# Reshaping a minibinder against a Drosophilinae lysozyme

The binder covered a patch of a Drosophilinae lysozyme where a helix bearing a tryptophan and a valine lies beside a loop that presents a leucine and an aspartate. This surface offers both nonpolar packing and partners for hydrogen bonds and salt bridges. All structures and outcomes described here were computed, with no affinity measurements behind them.

Target sequence: MFRLLVNLASLWLLLNCISSYEVANKPVTEDCLDCLCETMSGCNSSAICVNGACGIFRITWGYWVQAGQLTLSKDTALSDDAFTNCVNDPYCAANTVQNYMYKHGQDCNNDEVIDCLDFGALHKLGNLKCRDELPYIFQKVFQRCLKAKQRQAEETVTKLIEETST

Starting binder, 84 residues: MSNLSKEEEERLVAVMFLIIMAIYSPNKREHLEEAKEKAKSPSEIRELAKKLLRLFRKYSSEDEEDEEPDVEETLKEIIEEFEE

The binder's first helix laid L12, V13 and M16 against the target loop around L78, and I20 and Y24 against target V65. Its third helix gathered L52, L55, F56 and Y59 around target W61. Each step made one or more swaps in the template, meaning the best design so far, and was judged against it.

## 1. L12I, Y24F and E67D

Together, L12I, Y24F and E67D were predicted to impair binding, and the template was kept. In the first helix, I12 still met target L78, and F24 still lay against target V65 and Q66. Loop position 67 only grazed target K129 with either side chain. These unchanged contacts did not explain the decline.

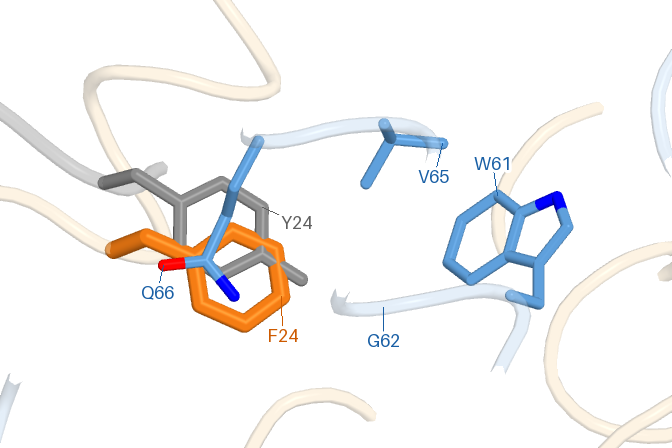
Y24F beside target W61, G62, V65 and Q66, with the old side chain gray, the new one orange and target residues blue. Dashes in these pictures mark polar contacts in a single prediction; the text follows the consensus of the predictions, so the two can differ.

## 2. V13A, Y59L and E64L

With V13A, Y59L and E64L, the design ranked far lower, and no reliable bound arrangement emerged. In the template, V13 had rested on target A77 and L78. Y59 had touched target W61, F83 and T84 while hydrogen-bonding to the D80 backbone, and E64, in the fourth helix, had bonded to target T60 and the G62 backbone. Alanine offers less surface than valine, and leucine side chains cannot hydrogen-bond, so several losses may have added up.

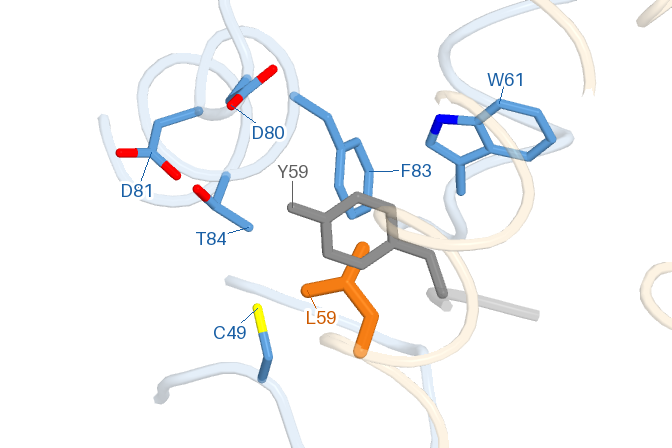
Y59L among target W61, D80, F83 and T84.

## 3. K6F, I20R and E64H

The swaps K6F, I20R and E64H gave a far poorer predicted binder that could not be placed on the target with any certainty. K6 had only brushed target C17, whereas I20 had fitted against target V65 and Q69. A long, charged arginine may have suited that spot poorly, and histidine may not have reproduced the hydrogen bonds of E64. Neither effect was isolated.

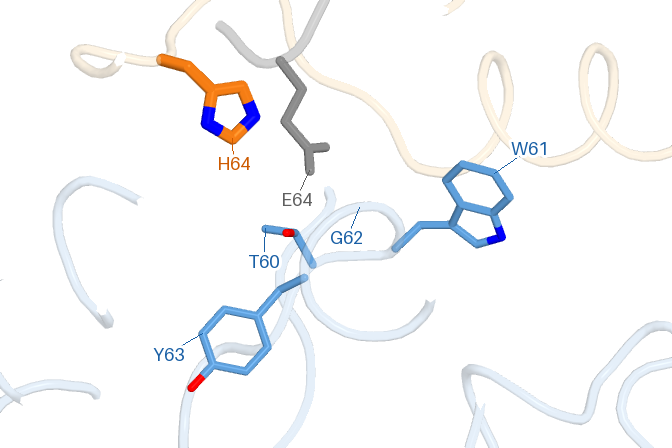
E64H near target T60, W61 and G62, with the variant laid onto the earlier design's pose.

## 4. F56V

On its own, F56V weakened the modelled interaction. Valine still reached target W61 from the third helix, but binder E64 lost its contacts with target T60 and G62. An aromatic ring gives tryptophan a broader surface than valine does, and it may also have helped hold the neighboring part of the binder in place.

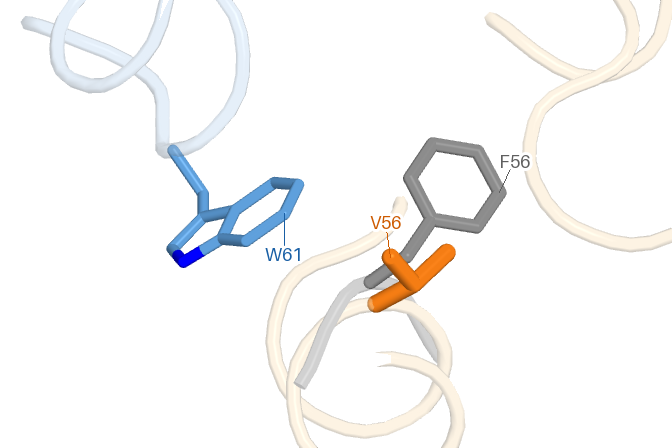
F56V next to target W61.

## 5. M16R, Y59M and S61T

Combining M16R, Y59M and S61T was computed to be highly unfavorable and left no dependable model of the complex. Arginine put a charge where M16 had covered the nonpolar target residues A77 and L78. Methionine lacked the ring and hydroxyl that Y59 had offered target W61 and D80. Either change seemed a likelier cause than the swap at loop residue S61, which had scarcely reached target N51.

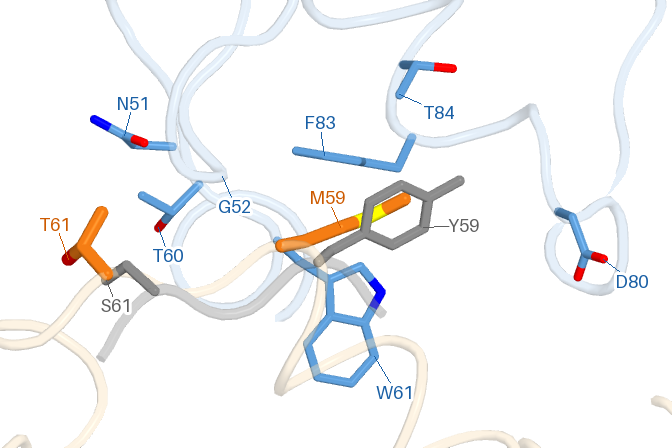
Y59M and S61T with target N51, W61, D80 and F83.

## 6. K6I, M16I and L55F

The variant carrying K6I, M16I and L55F ranked far below the template, and its position on the target was unresolved. K6 had been peripheral, but M16 had sat on target A77 and L78, and L55 on target W61. Both replacements there remained hydrophobic, so shape may have been the problem: isoleucine branches closer to the backbone than methionine, and phenylalanine is bulkier than leucine.

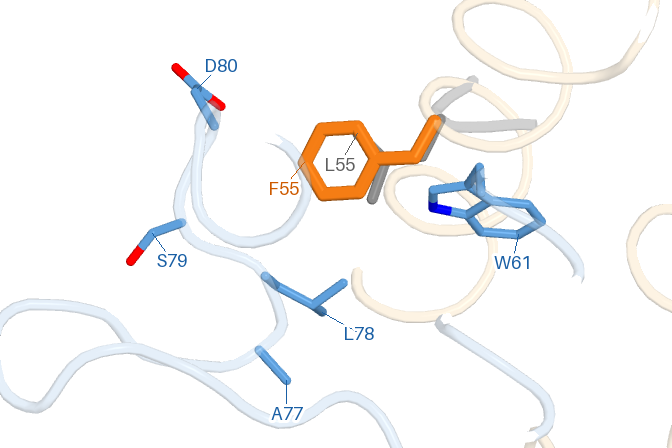
L55F alongside target W61, L78 and D80.

## 7. L48K and K51R

After L48K and K51R, the modelled interaction became much weaker. In the third helix, R51 preserved the lysine's packing and backbone hydrogen bond with target L78 and its salt bridge to target D80. K48, however, gave up the leucine's faint touch on L78. Elsewhere, binder L12 came off L78, binder E9 lost its hydrogen bond to target T76, and binder E64 stopped packing against target T60. A new charge beside the target's leucine may have unsettled the fit.

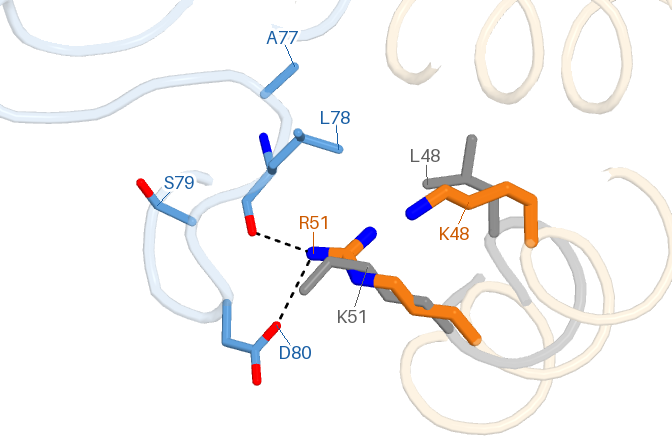
K51R and L48K by target A77, L78, S79 and D80.

## 8. F17G

The single swap F17G was predicted to improve binding, and this design became the template. Neither residue made a lasting target contact from this first-helix position, so direct contacts did not account for the gain. Removing a bulky ring might have let nearby side chains settle differently, although glycine usually costs a helix some stability.

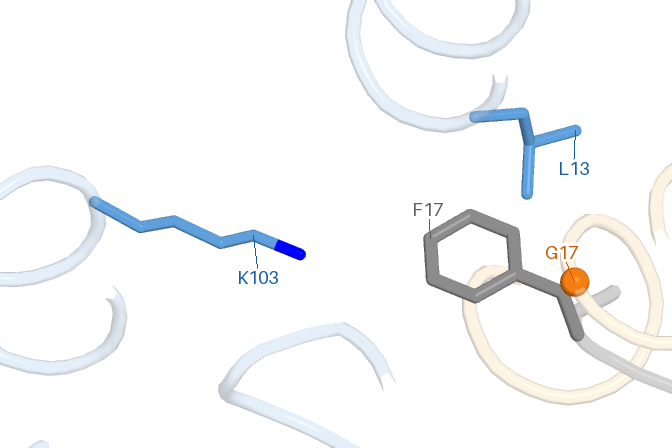
F17G with target L13 and K103.

## 9. F56Y, E64F and E67Y

Introducing F56Y, E64F and E67Y left predicted binding about the same, so the swaps were not adopted. Y56 stayed on target W61. F64 kept the packing on target T60 and added A53, but lost the glutamate's hydrogen bond. Y67 reached target L125 and K129, where E67 had held no steady contact. New hydrogen bonds also joined binder S61 to the target N51 backbone, and the binder D66 backbone to K129. Extra contacts thus did not guarantee a higher rank.

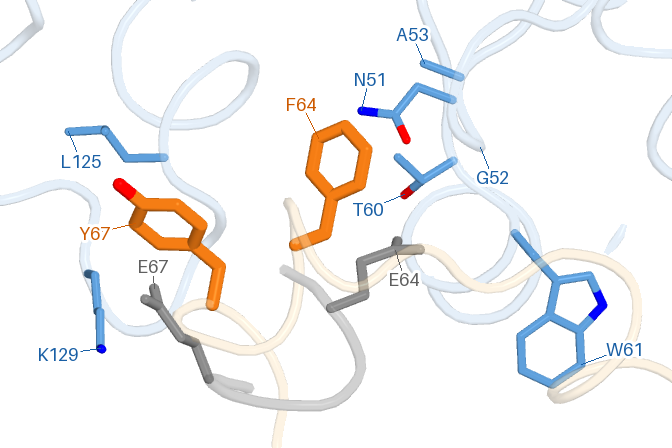
E64F and E67Y near target A53, T60, L125 and K129.

## 10. F56Y, Y59H and E64A

The set F56Y, Y59H and E64A made a better predicted binder and was carried forward. Y56 kept a ring against target W61. H59 retained the tyrosine's contacts with target W61 and F83 and its hydrogen bond to the D80 backbone, while giving up target T84 and a bond to D81. A64 let go of target T60 entirely.

Histidine, a compact ring that can donate a hydrogen bond, apparently covered the tyrosine's main roles, and the glutamate was dispensable in this setting. The contacts did not reveal which swap brought the gain.

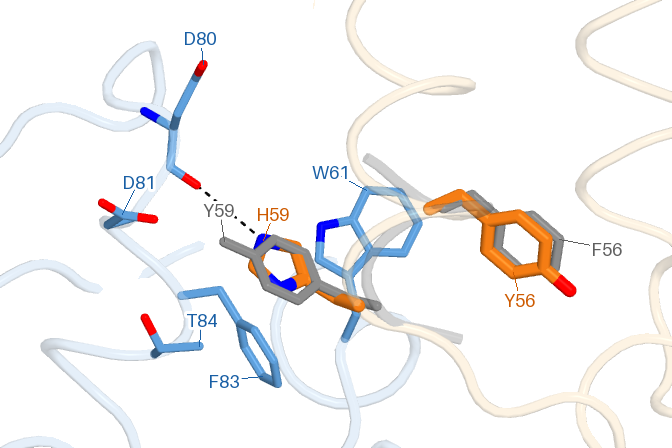
Y59H and F56Y around target W61, D80 and F83.

## 11. S60G

With S60G, the design ranked lower. This loop position shifted from skimming target W61 to skimming target N51 and G52, and its binder neighbor S61 no longer rested on N51. Glycine gives a backbone more freedom, which may have loosened the loop following the third helix.

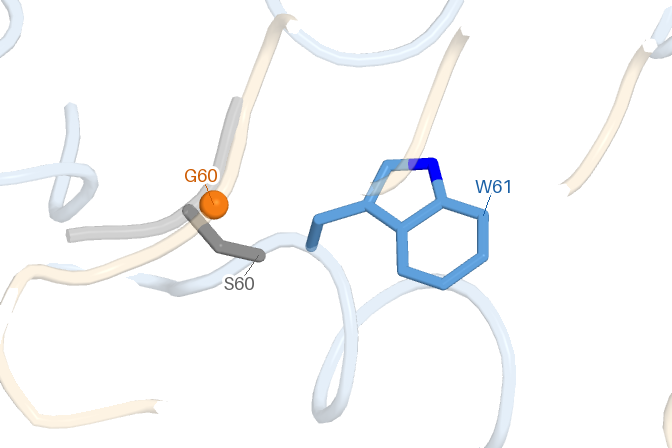
S60G beside target W61.

## 12. L55M and H59Q

Pairing L55M with H59Q was predicted to impair binding severely. Both new side chains still met target W61, but M55 lost the leucine's contact with target D80, and Q59 lost target F83 and the hydrogen bond to the D80 backbone. The salt bridge from binder R54 to D80 also disappeared. Flexible chains seemed unable to hold this side of the site as the leucine and the histidine ring had.

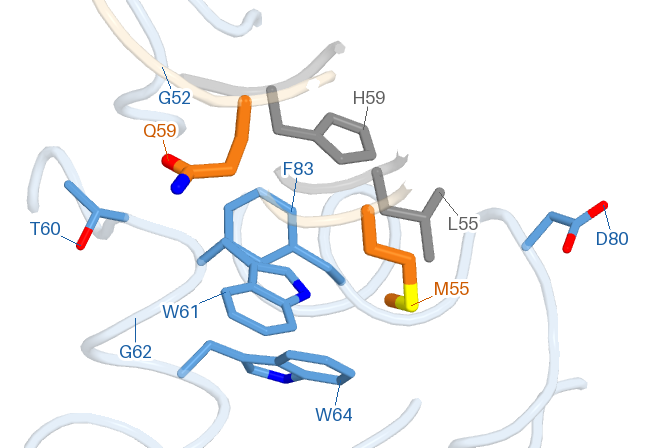
H59Q and L55M among target W61, D80 and F83.

## 13. I20S, Y24M and L52S

The modelled interaction grew far weaker with I20S, Y24M and L52S. S20 still touched target V65 and replaced packing on target Q69 with a hydrogen bond. M24 kept target V65 and Q66 and added G62. S52 hardly reached target W61, which the leucine had lain against, and binder V13 and M16 both slipped off target A77. The new hydrogen bond probably could not repay the nonpolar surface lost with the serines.

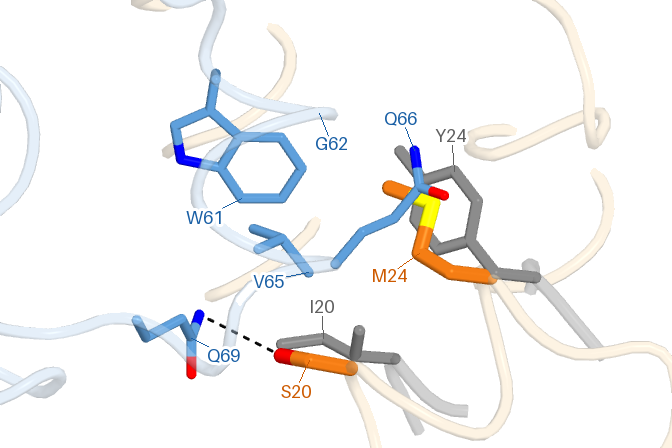
Y24M and I20S facing target G62, V65, Q66 and Q69.

## 14. E9I and M21E

The pair E9I and M21E was computed to be favorable, and both first-helix swaps entered the template. I9 leaned on target T76 as the glutamate had, offering a nonpolar partner for the threonine's methyl group. E21 formed a salt bridge with target K103, where methionine had made no persistent contact. That charge pair was a plausible source of the gain, though the swaps were not tested separately.

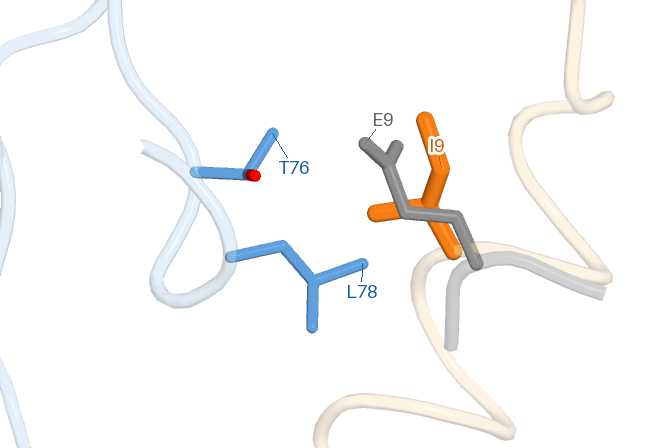
E9I next to target T76 and L78.

## 15. M16V, I20Y and Y56F

Making M16V, I20Y and Y56F produced a much poorer predicted binder. The shorter V16 lost target A77 and only brushed L78 and Q69. Y20 kept target V65 and Q69 and extended to W61, against which F56 also remained. Lost reach at position 16 or crowding at position 20 could have been responsible, and a role for the missing hydroxyl at 56 could not be excluded.

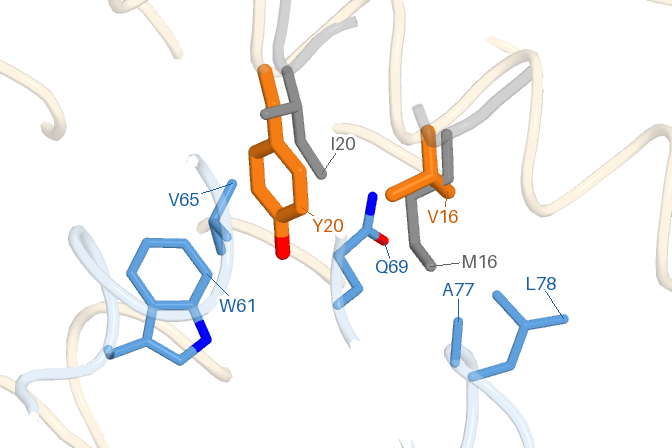
I20Y and M16V with target W61, V65, Q69, A77 and L78.

## 16. V71K

By itself, V71K sent the design far lower in the ranking. In the fifth helix, valine had made only glancing contact with target W61, and lysine found no stable partner on the target. Binder H59 meanwhile lost its hydrogen bond to the target D80 backbone. The valine may have supported the interface from behind, through nonpolar packing that a charged side chain disturbed.

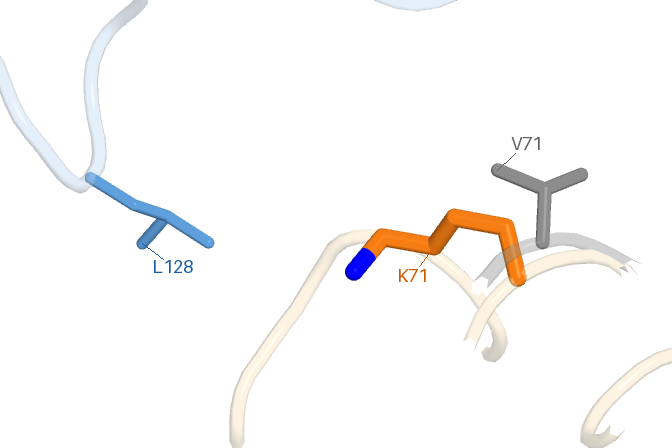
V71K with target L128, the old binder laid onto the new pose.

## 17. L12R and I20F

The swaps L12R and I20F were computed to be strongly unfavorable. R12 stayed against target L78, which binder I9 now also reached. F20 kept target V65, left Q69 and spread onto W61, G62 and Q66. Binder Y24 lost V65, and the salt bridge from binder E21 to target K103 broke. The larger ring may have displaced its neighbors, although the charge at position 12 could also have contributed.

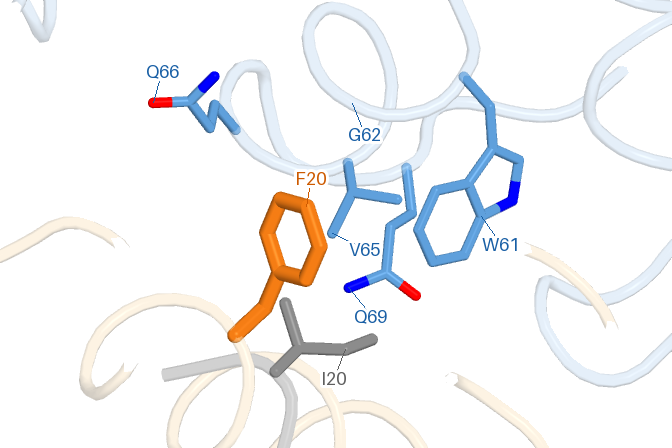
I20F among target W61, G62, V65, Q66 and Q69.

## The best design and what this target wants

The best design was the template from step 14, carrying E9I, F17G, M21E, F56Y, Y59H and E64A. It was a far better predicted binder than the start, with a confidently modelled interface.

Final sequence: MSNLSKEEIERLVAVMGLIIEAIYSPNKREHLEEAKEKAKSPSEIRELAKKLLRLYRKHSSEDAEDEEPDVEETLKEIIEEFEE

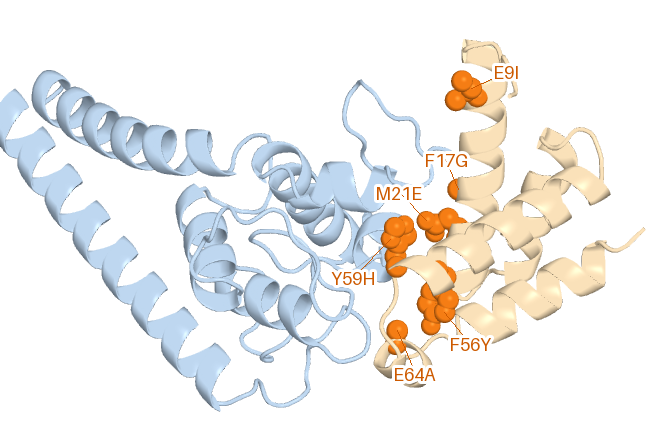
The whole final complex, with the target pale blue, the binder pale orange and side chains that differ from the start as orange spheres.

The predictions favored enclosing target W61 with leucines at binder positions 52 and 55, an aromatic ring at 56, and a ring at 59 that also reached target F83 and hydrogen-bonded to the D80 backbone. Along the first helix, they favored nonpolar L12, V13 and M16 over the target's A77–L78 stretch, with medium-sized I20 and aromatic Y24 on target V65. Complementary charges bordered this core: binder K51 and R54 paired with target D80, binder K58 with target D81, and binder E21 with target K103. Away from direct contact, glycine was preferred to phenylalanine at 17.

Single swaps argued against valine at 56, glycine at 60 and lysine at 71. Combined swaps suggested, less specifically, avoiding new charges or serines in the nonpolar patches, shorter branched residues at 16, large rings at 20 and loss of the ring at 59. Overall, the predictions rewarded a well-fitted core with matched charges at its edge more than added contact alone.